# Fitting a Nanobody to a Phage Portal Protein

The surface this nanobody covers is mainly one face of a helix, hydrophobic along the middle and polar at the edges, together with nearby strands and loops. It belongs to a phage portal protein from Flavobacteriales, and the sequence shown may be a single domain of that protein.

Target sequence: MGLFNFFRKKAKASDDDTDNFMARMEAMVAQIREAEGTHDDELPNHQGEYGFSTDNPILLTSVSESRKYLDKLIYIKPGSSQYRWERTGAVRSNIVSTPIDQYNLLDADFNVVTTIYIWPYNKVNSKKVPEGFGLMDVD

Starting nanobody: EVQLVESGGGLVQPGRSLTLSCAASGFTFSSYAMGWYRQAPGKQRELVAAILSTVSDYADSVKGRFTISRDNAKNSIYLQMNSLRPEDTALYYCAAFDLYSNPKLYWGQGTQVTVSS

Residues are numbered sequentially along each chain, not by an antibody scheme. The target helix presents Phe21, Met22, Met25, Met28 and Ile32, which the binder covers with residues including Ala33, Ala50, Leu52, Val55 and Phe97. Alongside, binder Arg45 and Asp57 form salt bridges with target Asp17 and Arg24, respectively. Every structure here, and every gain, loss or tie, is estimated by computation rather than measured.

## Trial 1: V55A

Binder Val55, in CDR2, rests against target Met28, Gln31 and Ile32. Shortening it to alanine is predicted to be helpful, and this variant becomes the current lead.

Ala55 keeps the same partners, while the backbones of binder Ser56 and Tyr58 gain hydrogen bonds to target Gln31 and Arg24. Binder Asp57 and Tyr100 lose their packing with target Met28 and Val63. The smaller side chain probably lets the CDR2 backbone settle closer to the helix.

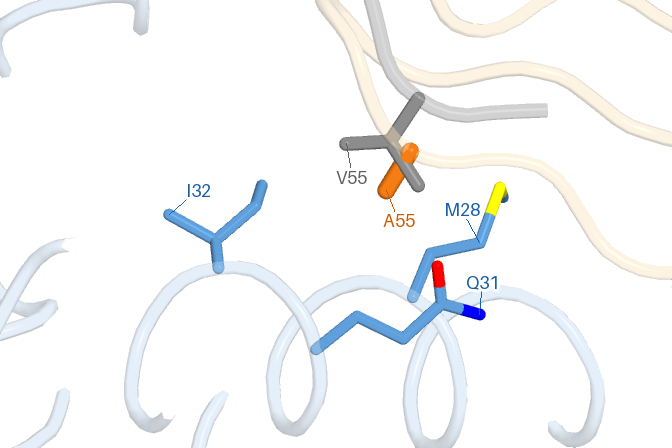
V55A beside target Met28, Gln31 and Ile32, with the old side chain in gray, the new one in orange and target residues in blue. Only one of the repeated predictions is pictured each time, with dashes for its possible hydrogen bonds; only those that persist from model to model count as bonds in the text.

## Trial 2: T54S/A55V/Y100S

In the current lead, Thr54 grazes target Glu36 and Ser97, Ala55 sits on the helix, and Tyr100 lies against target Gly89 and Ala90. The triple mutant comes out behind in the prediction and is set aside.

It cannot be placed reliably on the target, so its contacts are unknown. Restoring valine reverses the previous gain, but the two serines may also contribute.

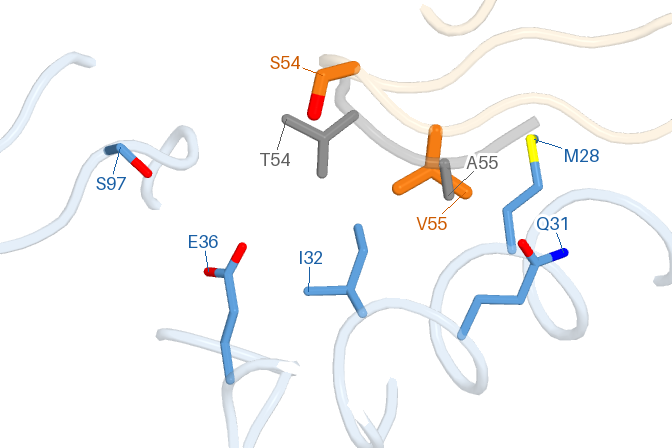
A55V and T54S with target Met28, Gln31, Ile32, Glu36 and Ser97.

## Trial 3: M34V/L52I/L99Y

Binder Met34 only brushes target Phe21, whereas Leu52 nestles among target Met25, Met28 and Ile32. Binder Leu99 also meets Met25, and its backbone hydrogen-bonds to target Arg87. Together, the mutations are predicted to be very harmful, and none is kept.

No dependable arrangement of the complex emerges. A branch nearer the backbone at 52 or a ring at 99 might disturb the packing, but the effects cannot be separated.

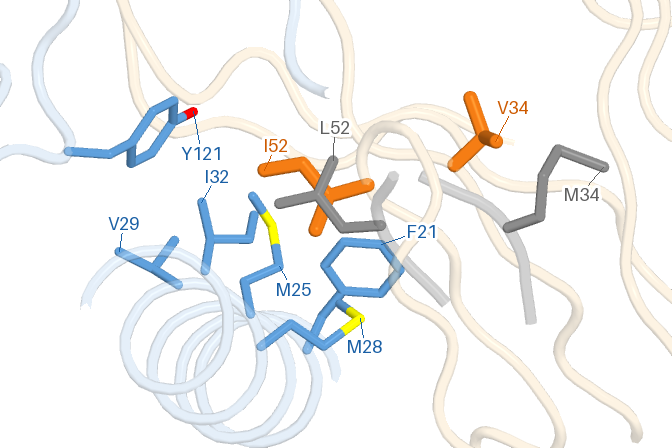
L52I and M34V near target residues including Phe21, Met25, Met28 and Ile32.

## Trial 4: I51M

Ile51 of the binder's CDR2 makes only glancing contact with target Met28. Methionine here is predicted to be harmless but no improvement, so isoleucine stays.

Met51 touches Met28 just as lightly, and binder Tyr100 picks up a contact with target Asp101. The position seems too peripheral for this hydrophobic exchange to matter.

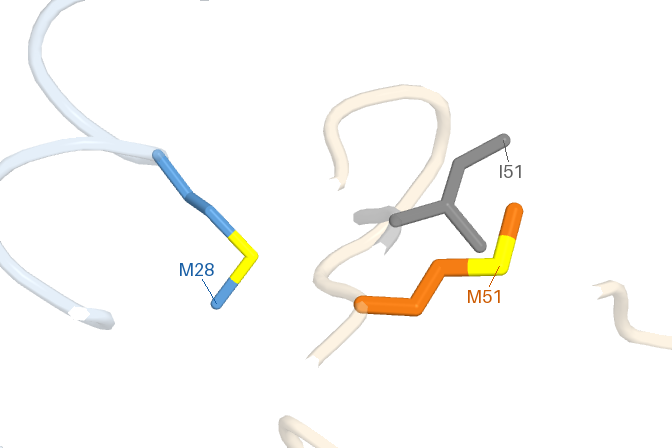
I51M next to target Met28.

## Trial 5: G35I/S56G/L99G

Binder Gly35 lies just within reach of target Phe21, and the Ser56 backbone bonds to target Gln31. Binder Leu99 contacts target Met25 and Arg87. In the prediction, this combination falls far behind the current lead and is dropped.

Its placement is uncertain. Isoleucine could crowd Phe21, while the new glycines could loosen their loops, and one of them removes the side chain covering Met25.

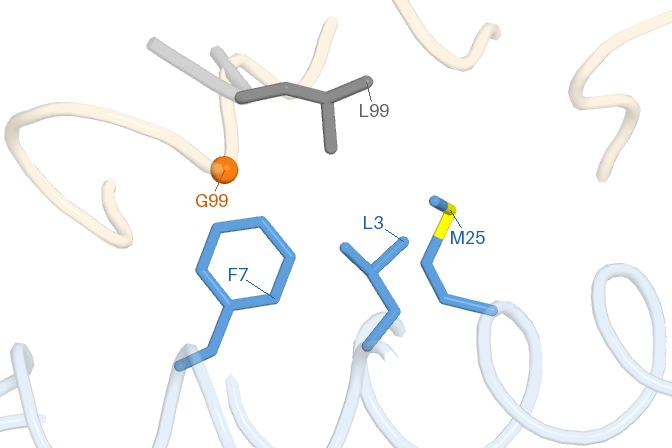
L99G, with the variant laid onto the earlier design's pose, near target Leu3, Phe7 and Met25.

## Trial 6: F97W

Phe97, in the binder's CDR3, presses against target Phe21 and Met22. Enlarging it to tryptophan is predicted to be harmful, so phenylalanine is retained.

Trp97 still meets Phe21 but loses Met22. Binder Ala50 also parts from Phe21, although Leu47 gains target Asn20. The larger ring appears to upset the fit around Phe21.

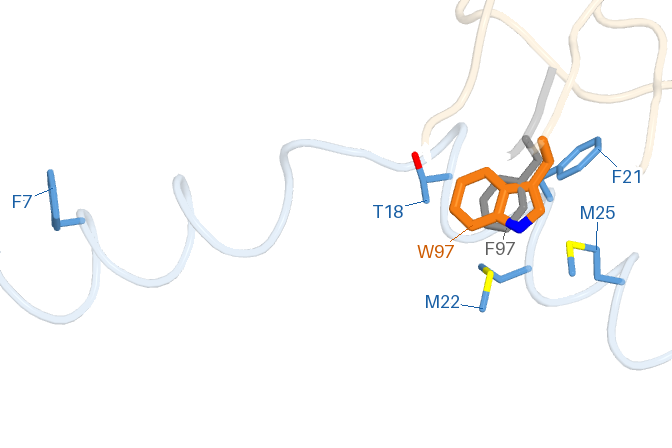
F97W among target Phe7, Thr18, Phe21, Met22 and Met25.

## Trial 7: A33V

The methyl group of binder Ala33, in CDR1, lies against target Phe21. Valine comes out far behind in the prediction and is discarded.

The model offers no trustworthy contacts to inspect. A plausible explanation is that the space beside the target's ring cannot hold a branched side chain.

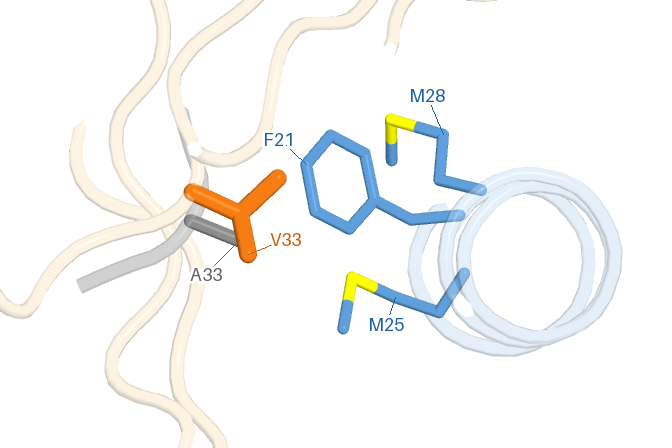
A33V with target Phe21, Met25 and Met28.

## Trial 8: A55L

Binder Ala55 contacts target Met28, Gln31 and Ile32, and leucine extends its hydrophobic reach. The mutation is predicted to be harmful, leaving the current lead unchanged.

The variant has no well-defined position on the target. As with valine, extra bulk may hold CDR2 away from the helix.

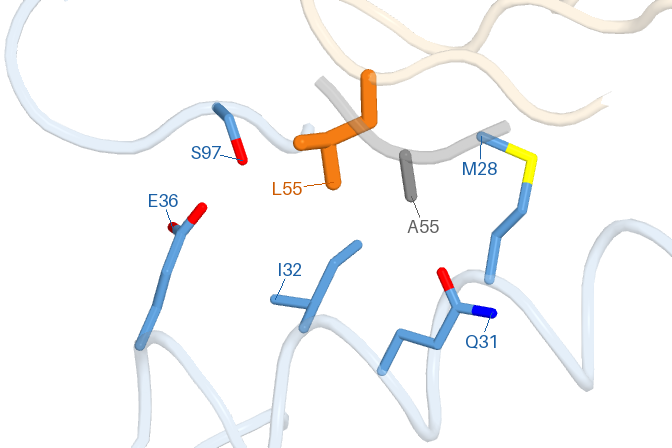
A55L with target Met28, Gln31, Ile32, Glu36 and Ser97.

## Trial 9: S56V

Binder Ser56 hydrogen-bonds to target Gln31 through its backbone. With valine in its place, the design comes out level in the prediction, and serine is kept.

Val56 makes the same bond. Because main-chain atoms supply the interaction, the side chain can apparently change at little cost.

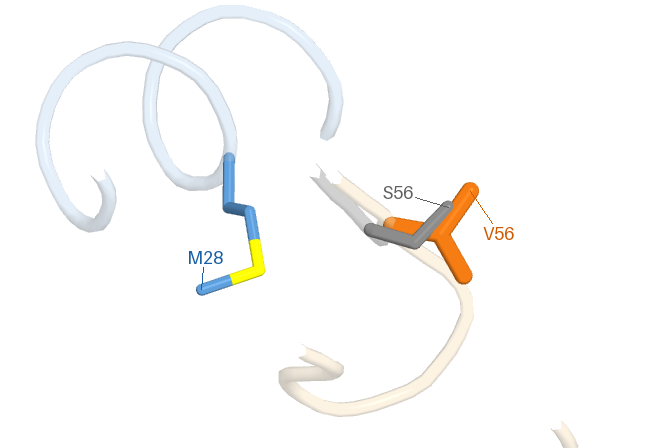
S56V shown with target Met28.

## Trial 10: G35L

Binder Gly35 has no side chain and only skims target Phe21. Introducing leucine is predicted to be very harmful, so glycine remains.

The complex can no longer be modelled with confidence. Glycine probably leaves room for the target's ring, which would also fit the result with isoleucine in trial 5. A residue with little contact may still matter for the space it leaves.

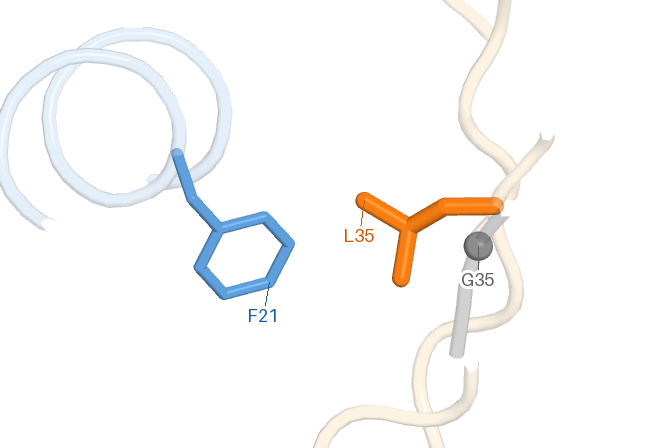
G35L beside target Phe21.

## Trial 11: A55I

Isoleucine now replaces binder Ala55 against target Met28, Gln31 and Ile32. The prediction puts this variant behind, and it is not adopted.

Its contacts are unresolved, but valine, leucine and isoleucine have now all trailed alanine. Size is the likely limit here, even though the surroundings are largely hydrophobic.

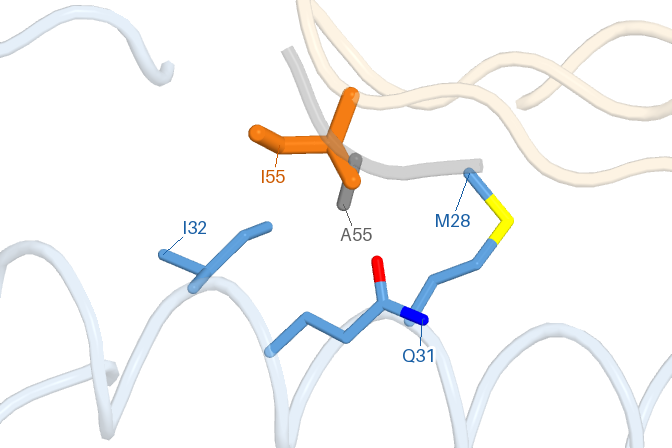
A55I with target Met28, Gln31 and Ile32.

## Trial 12: T28D

Binder Thr28, in CDR1, has no consistent contact with the target. Aspartate comes out far ahead in the prediction and joins V55A in the current lead.

The binder shifts, and Asp28 forms a salt bridge with target Arg87, lies against Gly89 and Ala90, and hydrogen-bonds to the Ala90 backbone. Binder Ser31 also bonds to Arg87. Elsewhere, binder Leu52 trades target Met25 for Tyr121, and Leu99 reaches target Val63. The carboxylate suits both a positive side chain and a backbone donor, so it probably gives CDR1 an anchor on this strand.

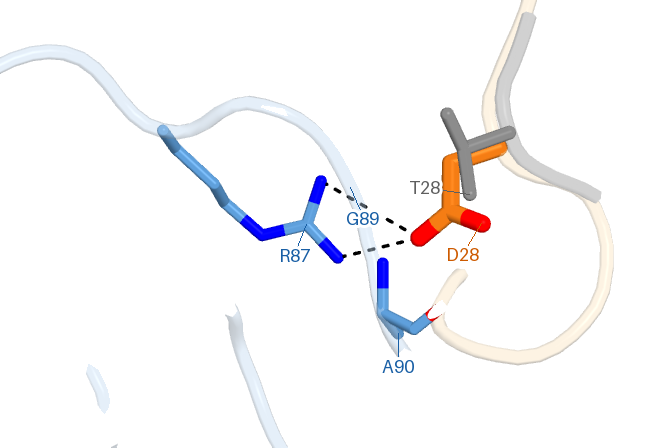
T28D with target Arg87, Gly89 and Ala90, the old binder laid onto the new pose.

## Trial 13: D28R/S30P/Y100F

Binder Asp28 pairs with target Arg87, and Ser30 lightly touches target Ala90 and Pro99. Binder Tyr100 now rests on target Val63, Arg87 and Asp101, hydrogen-bonding to the last. Changing all three is predicted to be very harmful, and the current lead stands.

The binder moves again. Arg28 lacks the salt bridge and sits near the like charge of target Arg92, Phe100 exchanges its former partners for target Ala90, and Pro30 grazes target Ser97. The contacts gained by binder Ser31, Leu52 and Leu99 in trial 12 disappear, although Ser53 and Thr54 gain hydrogen bonds to target Ser97 and Glu36. Charge reversal and the missing hydroxyl are both plausible causes, and proline may constrain the loop.

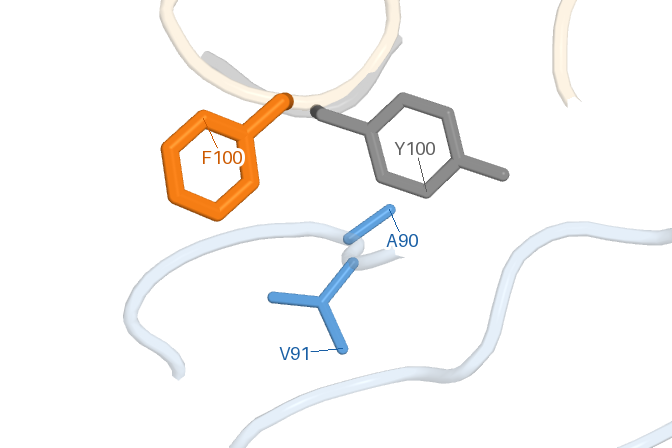
Y100F with target Ala90 and Val91, the old binder laid onto the new pose.

## Trial 14: L99R

Binder Leu99 touches target Met25 and Val63, and its backbone bonds to target Arg67. Arginine is predicted to be harmless, with no clear gain, so the current lead is unchanged.

Arg99 keeps Met25 and hydrogen-bonds to target Tyr121, but gives up Val63 and Arg67, while binder Leu52 loses Tyr121. Arginine's long hydrocarbon stem can partly stand in for leucine, and the gains and losses seem to cancel.

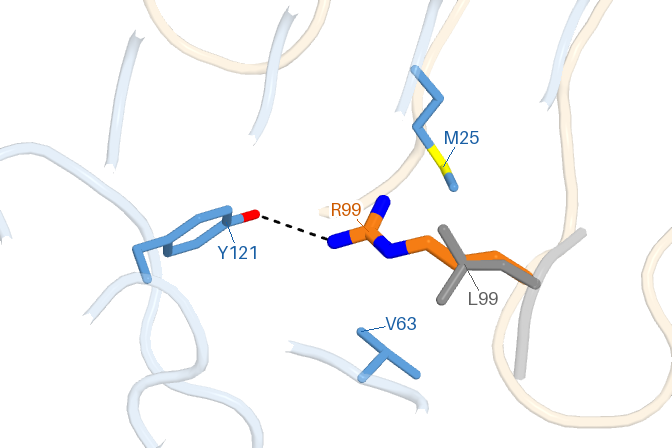
L99R with target Met25, Val63 and Tyr121.

## Trial 15: S30L/A59Q/L99R

Binder Ser30 has only marginal contact with target Ala90 and Pro99, as does Ala59 with target Arg24. Binder Leu99 lies on target Met25 and Val63. This combination comes out ahead in the prediction, and all three mutations are kept.

Leu30 fits against target Ala90, Val91 and Pro99, Gln59 stays peripheral, and Arg99 behaves as in trial 14. Binder Asp57 regains target Met28, while Leu52 loses target Tyr121. Binder Asp28 loses its salt bridge and its contact with target Gly89 but keeps the bond to Ala90. Since L99R alone is neutral, the new hydrophobic packing at 30 is a plausible source of the gain, though no variant isolates it.

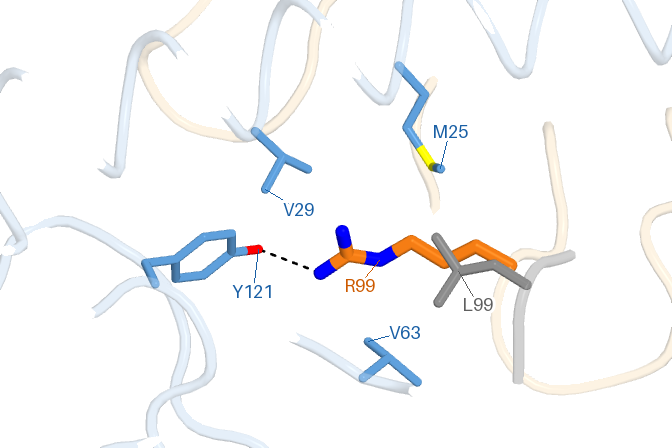
L99R with target Met25, Val29, Val63 and Tyr121.

## The resulting design

The best design overall carries T28D/S30L/V55A/A59Q/L99R. It comes out far ahead of the starting nanobody in the prediction, and its interface is modelled with confidence.

Final nanobody: EVQLVESGGGLVQPGRSLTLSCAASGFDFLSYAMGWYRQAPGKQRELVAAILSTASDYQDSVKGRFTISRDNAKNSIYLQMNSLRPEDTALYYCAAFDRYSNPKLYWGQGTQVTVSS

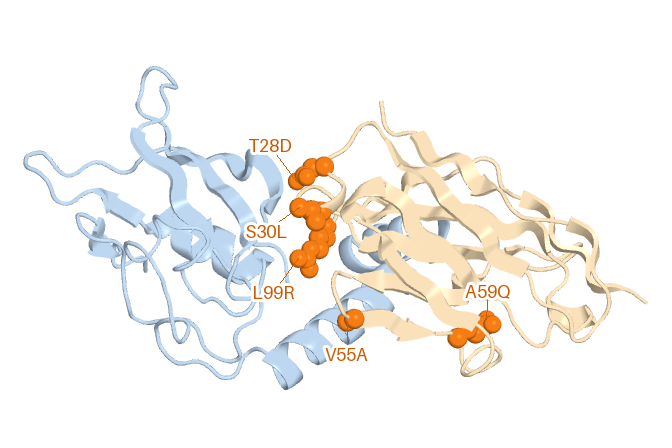
The whole final complex, with the target in pale blue, the binder in pale orange and side chains that differ from the start as orange spheres.

## What this target wants from a binder

Along the target helix, the predictions favor a close hydrophobic fit without added bulk. Binder Ala33 and Gly35 stay small beside target Phe21, Phe97 is preferred to tryptophan, and alanine is the best residue tried at 55. Binder Tyr37, Leu47, Ala50, Leu52 and Leu105 complete this surface, flanked by salt bridges from Arg45 and Asp57, although none of these is tested alone.

Toward the target's strands and loops, the predictions favor aspartate at binder position 28, within hydrogen-bonding reach of the target Ala90 backbone. Support for a hydrophobic Leu30, and for Tyr100 bonding to target Asp101, comes only from combined mutations. Binder positions 51, 56 and 99 tolerate methionine, valine and arginine, respectively.

The changes to avoid are larger side chains at binder positions 33, 35, 55 and 97 and, less certainly, a positive charge at 28, near target Arg87 and Arg92.